Binder design against a Dioscorea NAC domain-containing protein

The starting design was a mostly helical, 78-residue minibinder that laid a short strand alongside a strand of its target, a NAC domain-containing protein from Dioscorea. Nothing was measured at the bench: all structures and outcomes here are computed predictions.

Target, possibly a single domain of the protein: MEELWIPPGFTFTPDDPTVIDYLKKKVDGVSNPHADLILEENIYAIPPWDLRKDVKYPLRGDCAIFYYALAERKGGKSQRLQRTVGDAGHWHMTGKRMDIVHGGSVIGYKTALKFHLTGSGKGVPSDWLMTEFRLNYEPNECQNEKELVICKIYKTIRGRSWEQE

Starting binder: GLSRRQRMARLVLRIVDQAGIHPPPAARRAIARNDRAQIRSLARYAASVVRLDPRLGVTDEERRELLEYVEDEERALQ

Folding the sequences together gives this model.
Amino acid sequence: MEELWIPPGFTFTPDDPTVIDYLKKKVDGVSNPHADLILEENIYAIPPWDLRKDVKYPLRGDCAIFYYALAERKGGKSQRLQRTVGDAGHWHMTGKRMDIVHGGSVIGYKTALKFHLTGSGKGVPSDWLMTEFRLNYEPNECQNEKELVICKIYKTIRGRSWEQE
Amino acid sequence: GLSRRQRMARLVLRIVDQAGIHPPPAARRAIARNDRAQIRSLARYAASVVRLDPRLGVTDEERRELLEYVEDEERALQ
Repeated sequence: MEELWIPPGFTFTPDDPTVIDYLKKKVDGVSNPHADLILEENIYAIPPWDLRKDVKYPLRGDCAIFYYALAERKGGKSQRLQRTVGDAGHWHMTGKRMDIVHGGSVIGYKTALKFHLTGSGKGVPSDWLMTEFRLNYEPNECQNEKELVICKIYKTIRGRSWEQE
Repeated sequence: GLSRRQRMARLVLRIVDQAGIHPPPAARRAIARNDRAQIRSLARYAASVVRLDPRLGVTDEERRELLEYVEDEERALQ
């Protein structure tokens, strides 16, 4: 079976509406020939340094990798703040949820997170960043315990992150 | 109007852009110069994409032209 790789030197850098489109196609079961550019991974069970990196494009040190993952559905419990990864640490929200707008409509949401290593107190902030993308579901549309999301993950070079948008 | 290669460059860039795939500056400049090798490389990729999903954002004519273009380019390399 021939693997589909992007052209040499090209980057996989989808903007926010494009990420939501990938997510919607995955949820709806719609064919997407580029679906393999986003990996499937148990993001909330594996520390970021152990995540799959077998993407179908050249991996550069500062490039983000995108993952499909199942996340806890927000259904009347305070599970939205619990993104614990075994004994390694947890994903900590660093800002408010932001709307993703396309054509005048909110088509999804994104939340910025930083991985905190296990330690005293609330743990030690690491250089691992995530943007968690979610669809704009109707309140009663999804009854599953978990929700499919896309996690954009990268490791920042010390100091400011260039990829928080 | 546009040459066959130029039309192909526009089609294949549209296909990859919809997927969030972007050329580096050197490739962008080569495509703008109508570089045969660069456009052939991108067309090969786009042909693989349309074979996986024949309904992907292109007309039947565009799909046929892309696949024929790639076949012609492969034959020319013999």

Binder G20 and H22 paired backbone to backbone with target T13 and T11, respectively. Between them, I21 nestled among target I6, F10, H34 and L37. From the binder's third helix, Y45 lay across target L4 to P7, while V49 and L52 reached target P33. Each trial made its swaps on the template, meaning the best design up to that point.

1. V16→L was predicted to strengthen binding. In the binder's first helix, valine had made no consistent target contact, whereas the longer leucine reached target F10, probably covering that aromatic ring more fully. Binder L52 also picked up target L4. This design became the template.

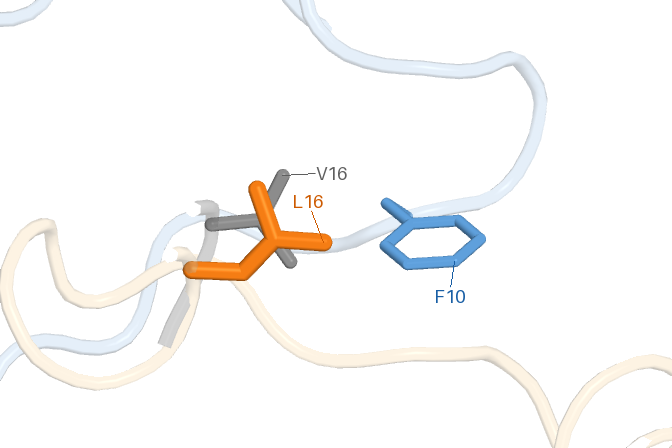
V16→L beside target F10, with the old side chain gray, the new one orange and the target blue. The close-ups each come from a single predicted structure, whose polar contacts are dashed; the text follows the consensus of the predictions, so the two can differ.

2. G20→Y + I21→R ranked far lower. The binder could no longer be placed reliably, so there were no new contacts to interpret. Tyrosine may have crowded the loop where glycine bonded to target T13, or arginine may have forced a charge into isoleucine's largely hydrophobic site. Neither was kept.

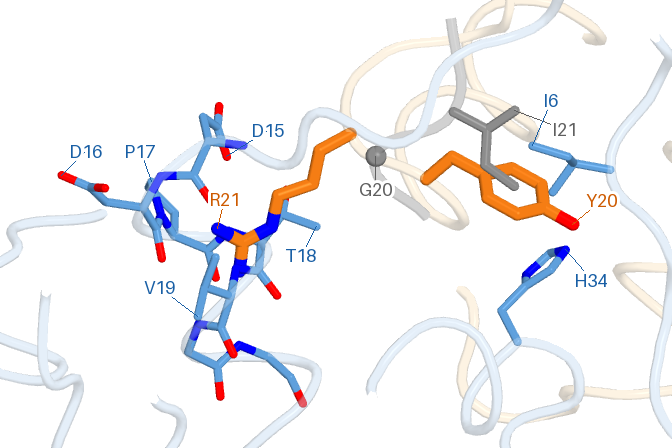
G20→Y + I21→R laid onto the template's pose, with target residues including I6, T18 and H34.

3. I21→Q + H22→L was expected to hurt badly, and again no dependable pose emerged. Glutamine put a polar amide where isoleucine had filled the space by target I6 and F10, and leucine could not reproduce histidine's side-chain hydrogen bond to target T13. Either could have been responsible, and the template stood.

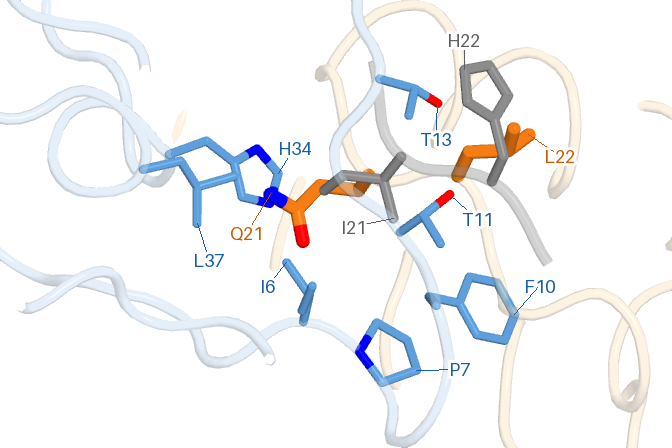
I21→Q + H22→L overlaid on the template's pose near target I6, F10, T11, T13, H34 and L37.

4. With P23→M, predicted binding weakened. Both residues touched target F10 from the binder's strand, but elsewhere binder Y45 lost its packing against target W5, S48 left target L4, and D53 lost a salt bridge to target K25. Proline's rigidity may have helped seat the wider interface, and it stayed.

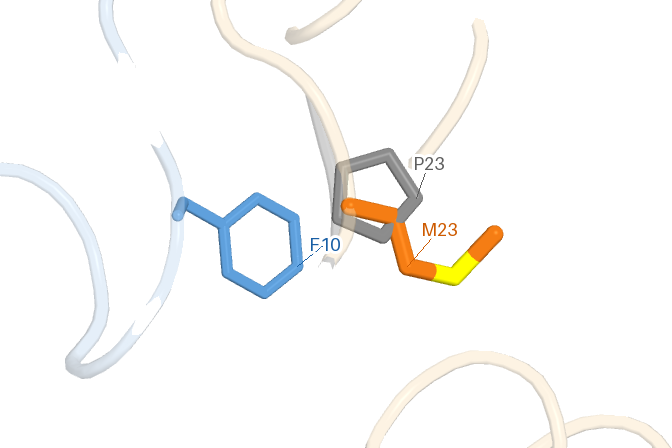
P23→M next to target F10.

5. G20→T + D53→F ranked much lower and left the binding pose uncertain. Of these two binder loop residues, glycine had bonded to the backbone of target T13, and aspartate had paired with target K25. A branched threonine might not fit the glycine site, and phenylalanine cannot form a salt bridge, but their effects were not separated. Both were dropped.

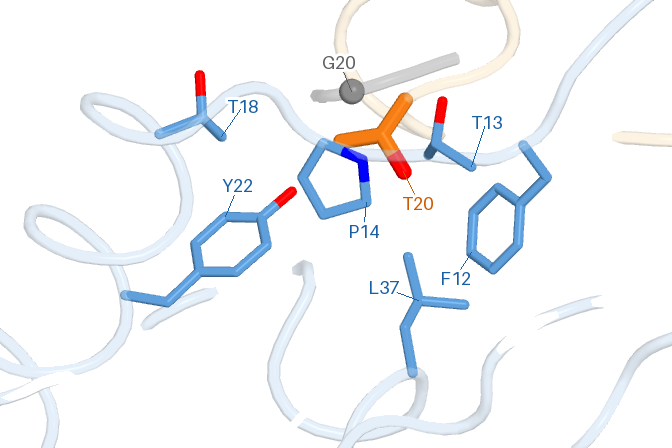
G20→T among target F12, T13, P14, T18, Y22 and L37.

6. H22→R + P24→T was expected to help. Arginine preserved the backbone pairing with target T11, hydrogen-bonded to the T13 backbone and added a salt bridge to target D15. Proline had only rested against target G9 and F10, whereas threonine, which has a backbone NH and a hydroxyl, bonded to the G9 backbone through both main chain and side chain. Together they seemed to extend and secure the strand pairing, and both joined L16 in the template.

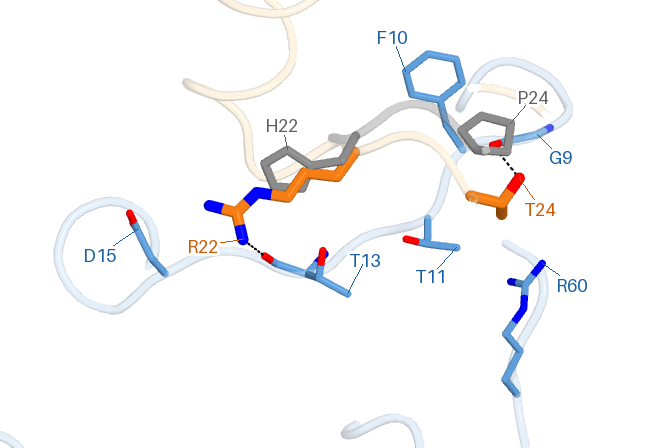
H22→R + P24→T with target G9, F10, T11, T13, D15 and R60.

7. V49→K left the ranking about level. On the third helix, valine had touched target L4 and H34. Lysine kept H34, bonded to the backbone of target P33 and formed a salt bridge with target D36. Among other shifts, however, binder R22 lost its bridge to target D15 and I21 lost H34, so gains and losses may have cancelled. The template kept valine.

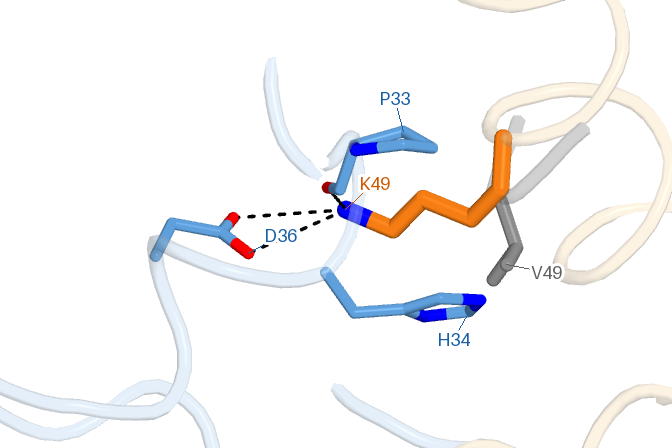
V49→K near target P33, H34 and D36, with the old binder laid onto the new pose.

8. L13→I + Y45→S was predicted to weaken binding sharply. Isoleucine lost the contact that leucine had made with target F10 from the first helix. Tyrosine had covered target L4, W5 and P7 and hydrogen-bonded to H34 and the W5 backbone, while little serine retained only P7. Losing the ring looked like the greater cost, though that was not isolated. Neither swap carried forward.

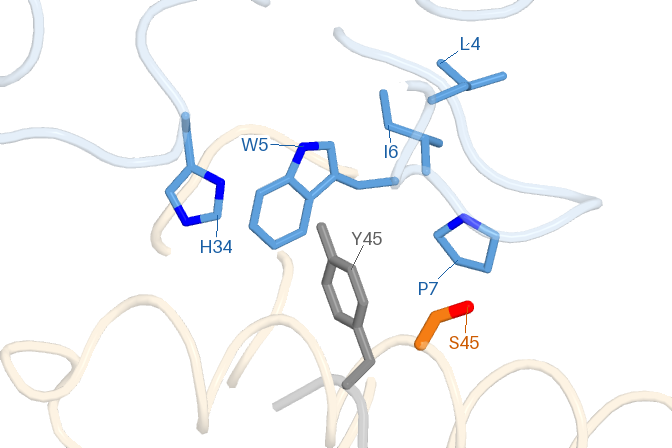
Y45→S facing target L4, W5, I6, P7 and H34.

9. L16→N ranked lower. Asparagine still reached target F10, but binder L13 lost that ring, L42 lost target P7, and Y45 lost its bond to the target W5 backbone. Taken with the original valine, this suggested that the site needed both reach and a nonpolar surface, so leucine remained.

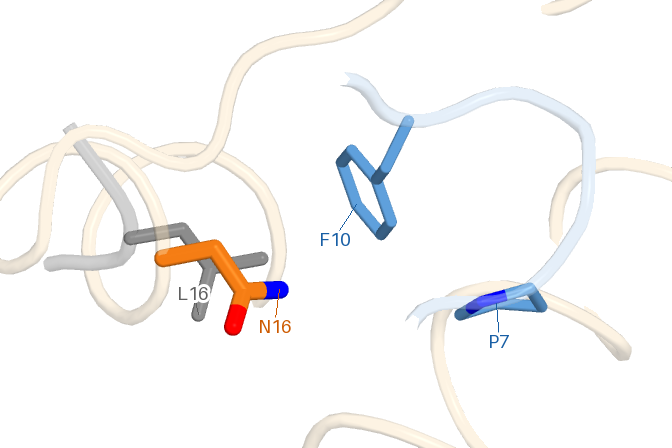
L16→N beside target P7 and F10.

10. V49→K + R64→K made no appreciable difference to predicted binding. K49 repeated the trade seen in trial 7, gaining target D36 as binder R22 let go of target D15. Position 64, in the binder's fourth helix, had no regular target contact with either side chain and appeared neutral. The template was unchanged.

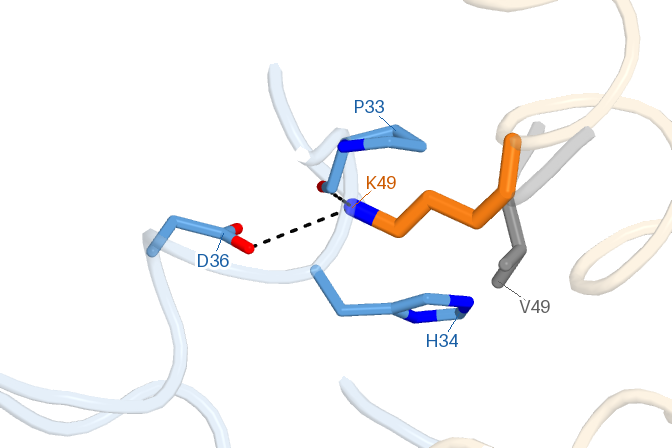
V49→K with target P33, H34 and D36, the earlier binder superimposed on this variant's pose.

11. P23→Y + Y45→E fell far lower in the ranking, with no trustworthy pose. The pair removed the strand's proline from target F10 and replaced the tyrosine lying over target L4, W5 and P7 with a carboxylate, presumably a poor match for that greasy surface. Both swaps were discarded.

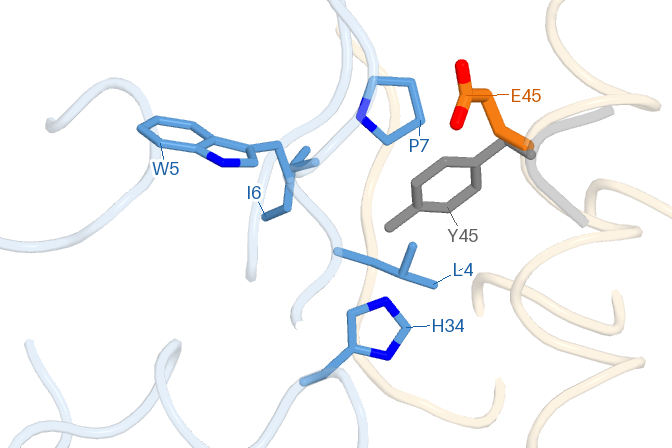
Y45→E laid onto the template's pose by target L4, W5, I6, P7 and H34.

12. R4→L + D53→L was expected to hurt. Binder position 4, in the first helix, had no lasting target contact before or after. L53 still leaned on target P33 but gave up the salt bridge to target K25, and nearby binder V49 and L52 slipped off target L4. The missing acid was a plausible cause, although an indirect effect from position 4 remained possible. The template stood.

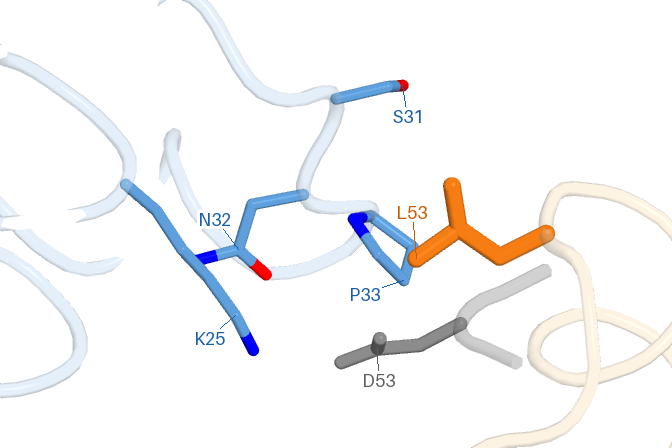
D53→L near target K25, S31, N32 and P33.

13. Predicted binding weakened with V12→A. Neither residue consistently touched the target, so direct contacts did not explain it. Binder L13, I21 and L42 lost target F10, H34 and P7, respectively, hinting that this first-helix valine supported the binding face from behind. It was retained.

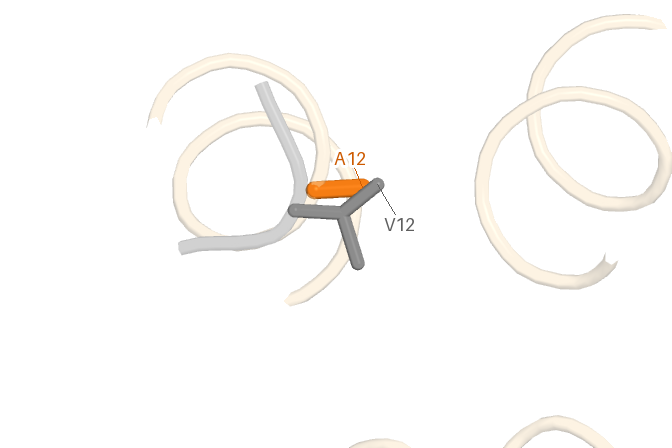
V12→A, with no target residue close enough to be drawn.

14. A19→E + R55→H ranked lower and was set aside. At the end of the first helix, glutamate kept alanine's backbone bond to target Y22 and added packing and a hydrogen bond with target H34. In the loop, histidine lost arginine's contact with target V30. Binder L42, Y45 and S48 also shed interactions, so the new hold on H34 may have come at the third helix's expense.

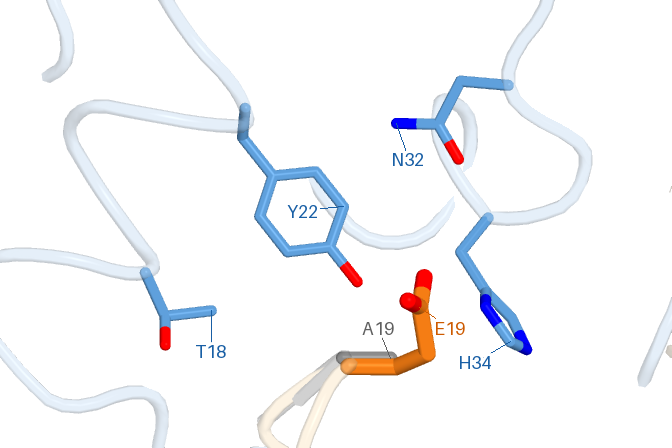
A19→E among target T18, Y22, N32 and H34.

15. R55→L ranked about the same as the template and was not adopted. Leucine rested on target K25 instead of V30, and binder R22 lost a backbone hydrogen bond to target T11 while staying paired with it. Arginine thus seemed dispensable at 55, which cast suspicion on A19→E in trial 14, although histidine was never tried alone.

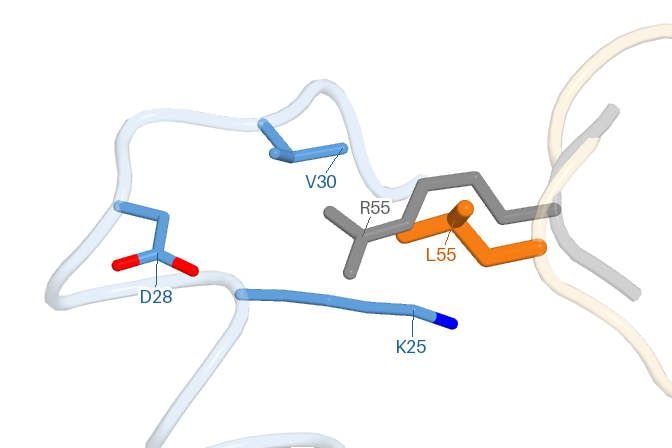
R55→L beside target K25, D28 and V30.

The best design came from trial 6. It carried V16→L + H22→R + P24→T, ranked far higher than the start and had a confidently predicted interface.

Final binder: GLSRRQRMARLVLRILDQAGIRPTPAARRAIARNDRAQIRSLARYAASVVRLDPRLGVTDEERRELLEYVEDEERALQ

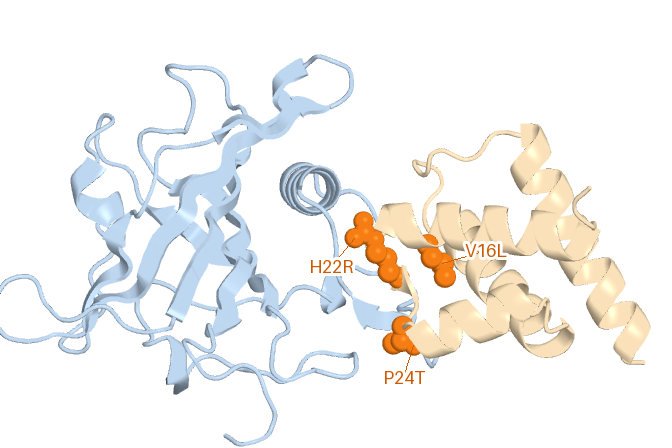
The final complex, with the target pale blue, the binder pale orange and the side chains changed by V16→L + H22→R + P24→T as orange spheres.

For this target, the predictions favored a binder strand paired along target G9 to T13, with nonpolar side chains surrounding target F10. On the binder, that meant glycine at 20, hydrophobic I21, proline at 23, leucine at 16 alongside L13, and the combination of R22 reaching target D15 and T24 bonding to target G9. They also favored aromatic Y45 over target L4, W5 and P7, acidic D53 opposite target K25, and valine rather than alanine at 12. Several of these preferences rested only on paired swaps.

Binder positions 49, 55 and 64 tolerated K, L and K, respectively, without predicted gain. The changes to avoid appeared to be bulk at 20, polar or charged residues at 16 and 21, and loss of the proline at 23, the ring at 45 or the acid at 53.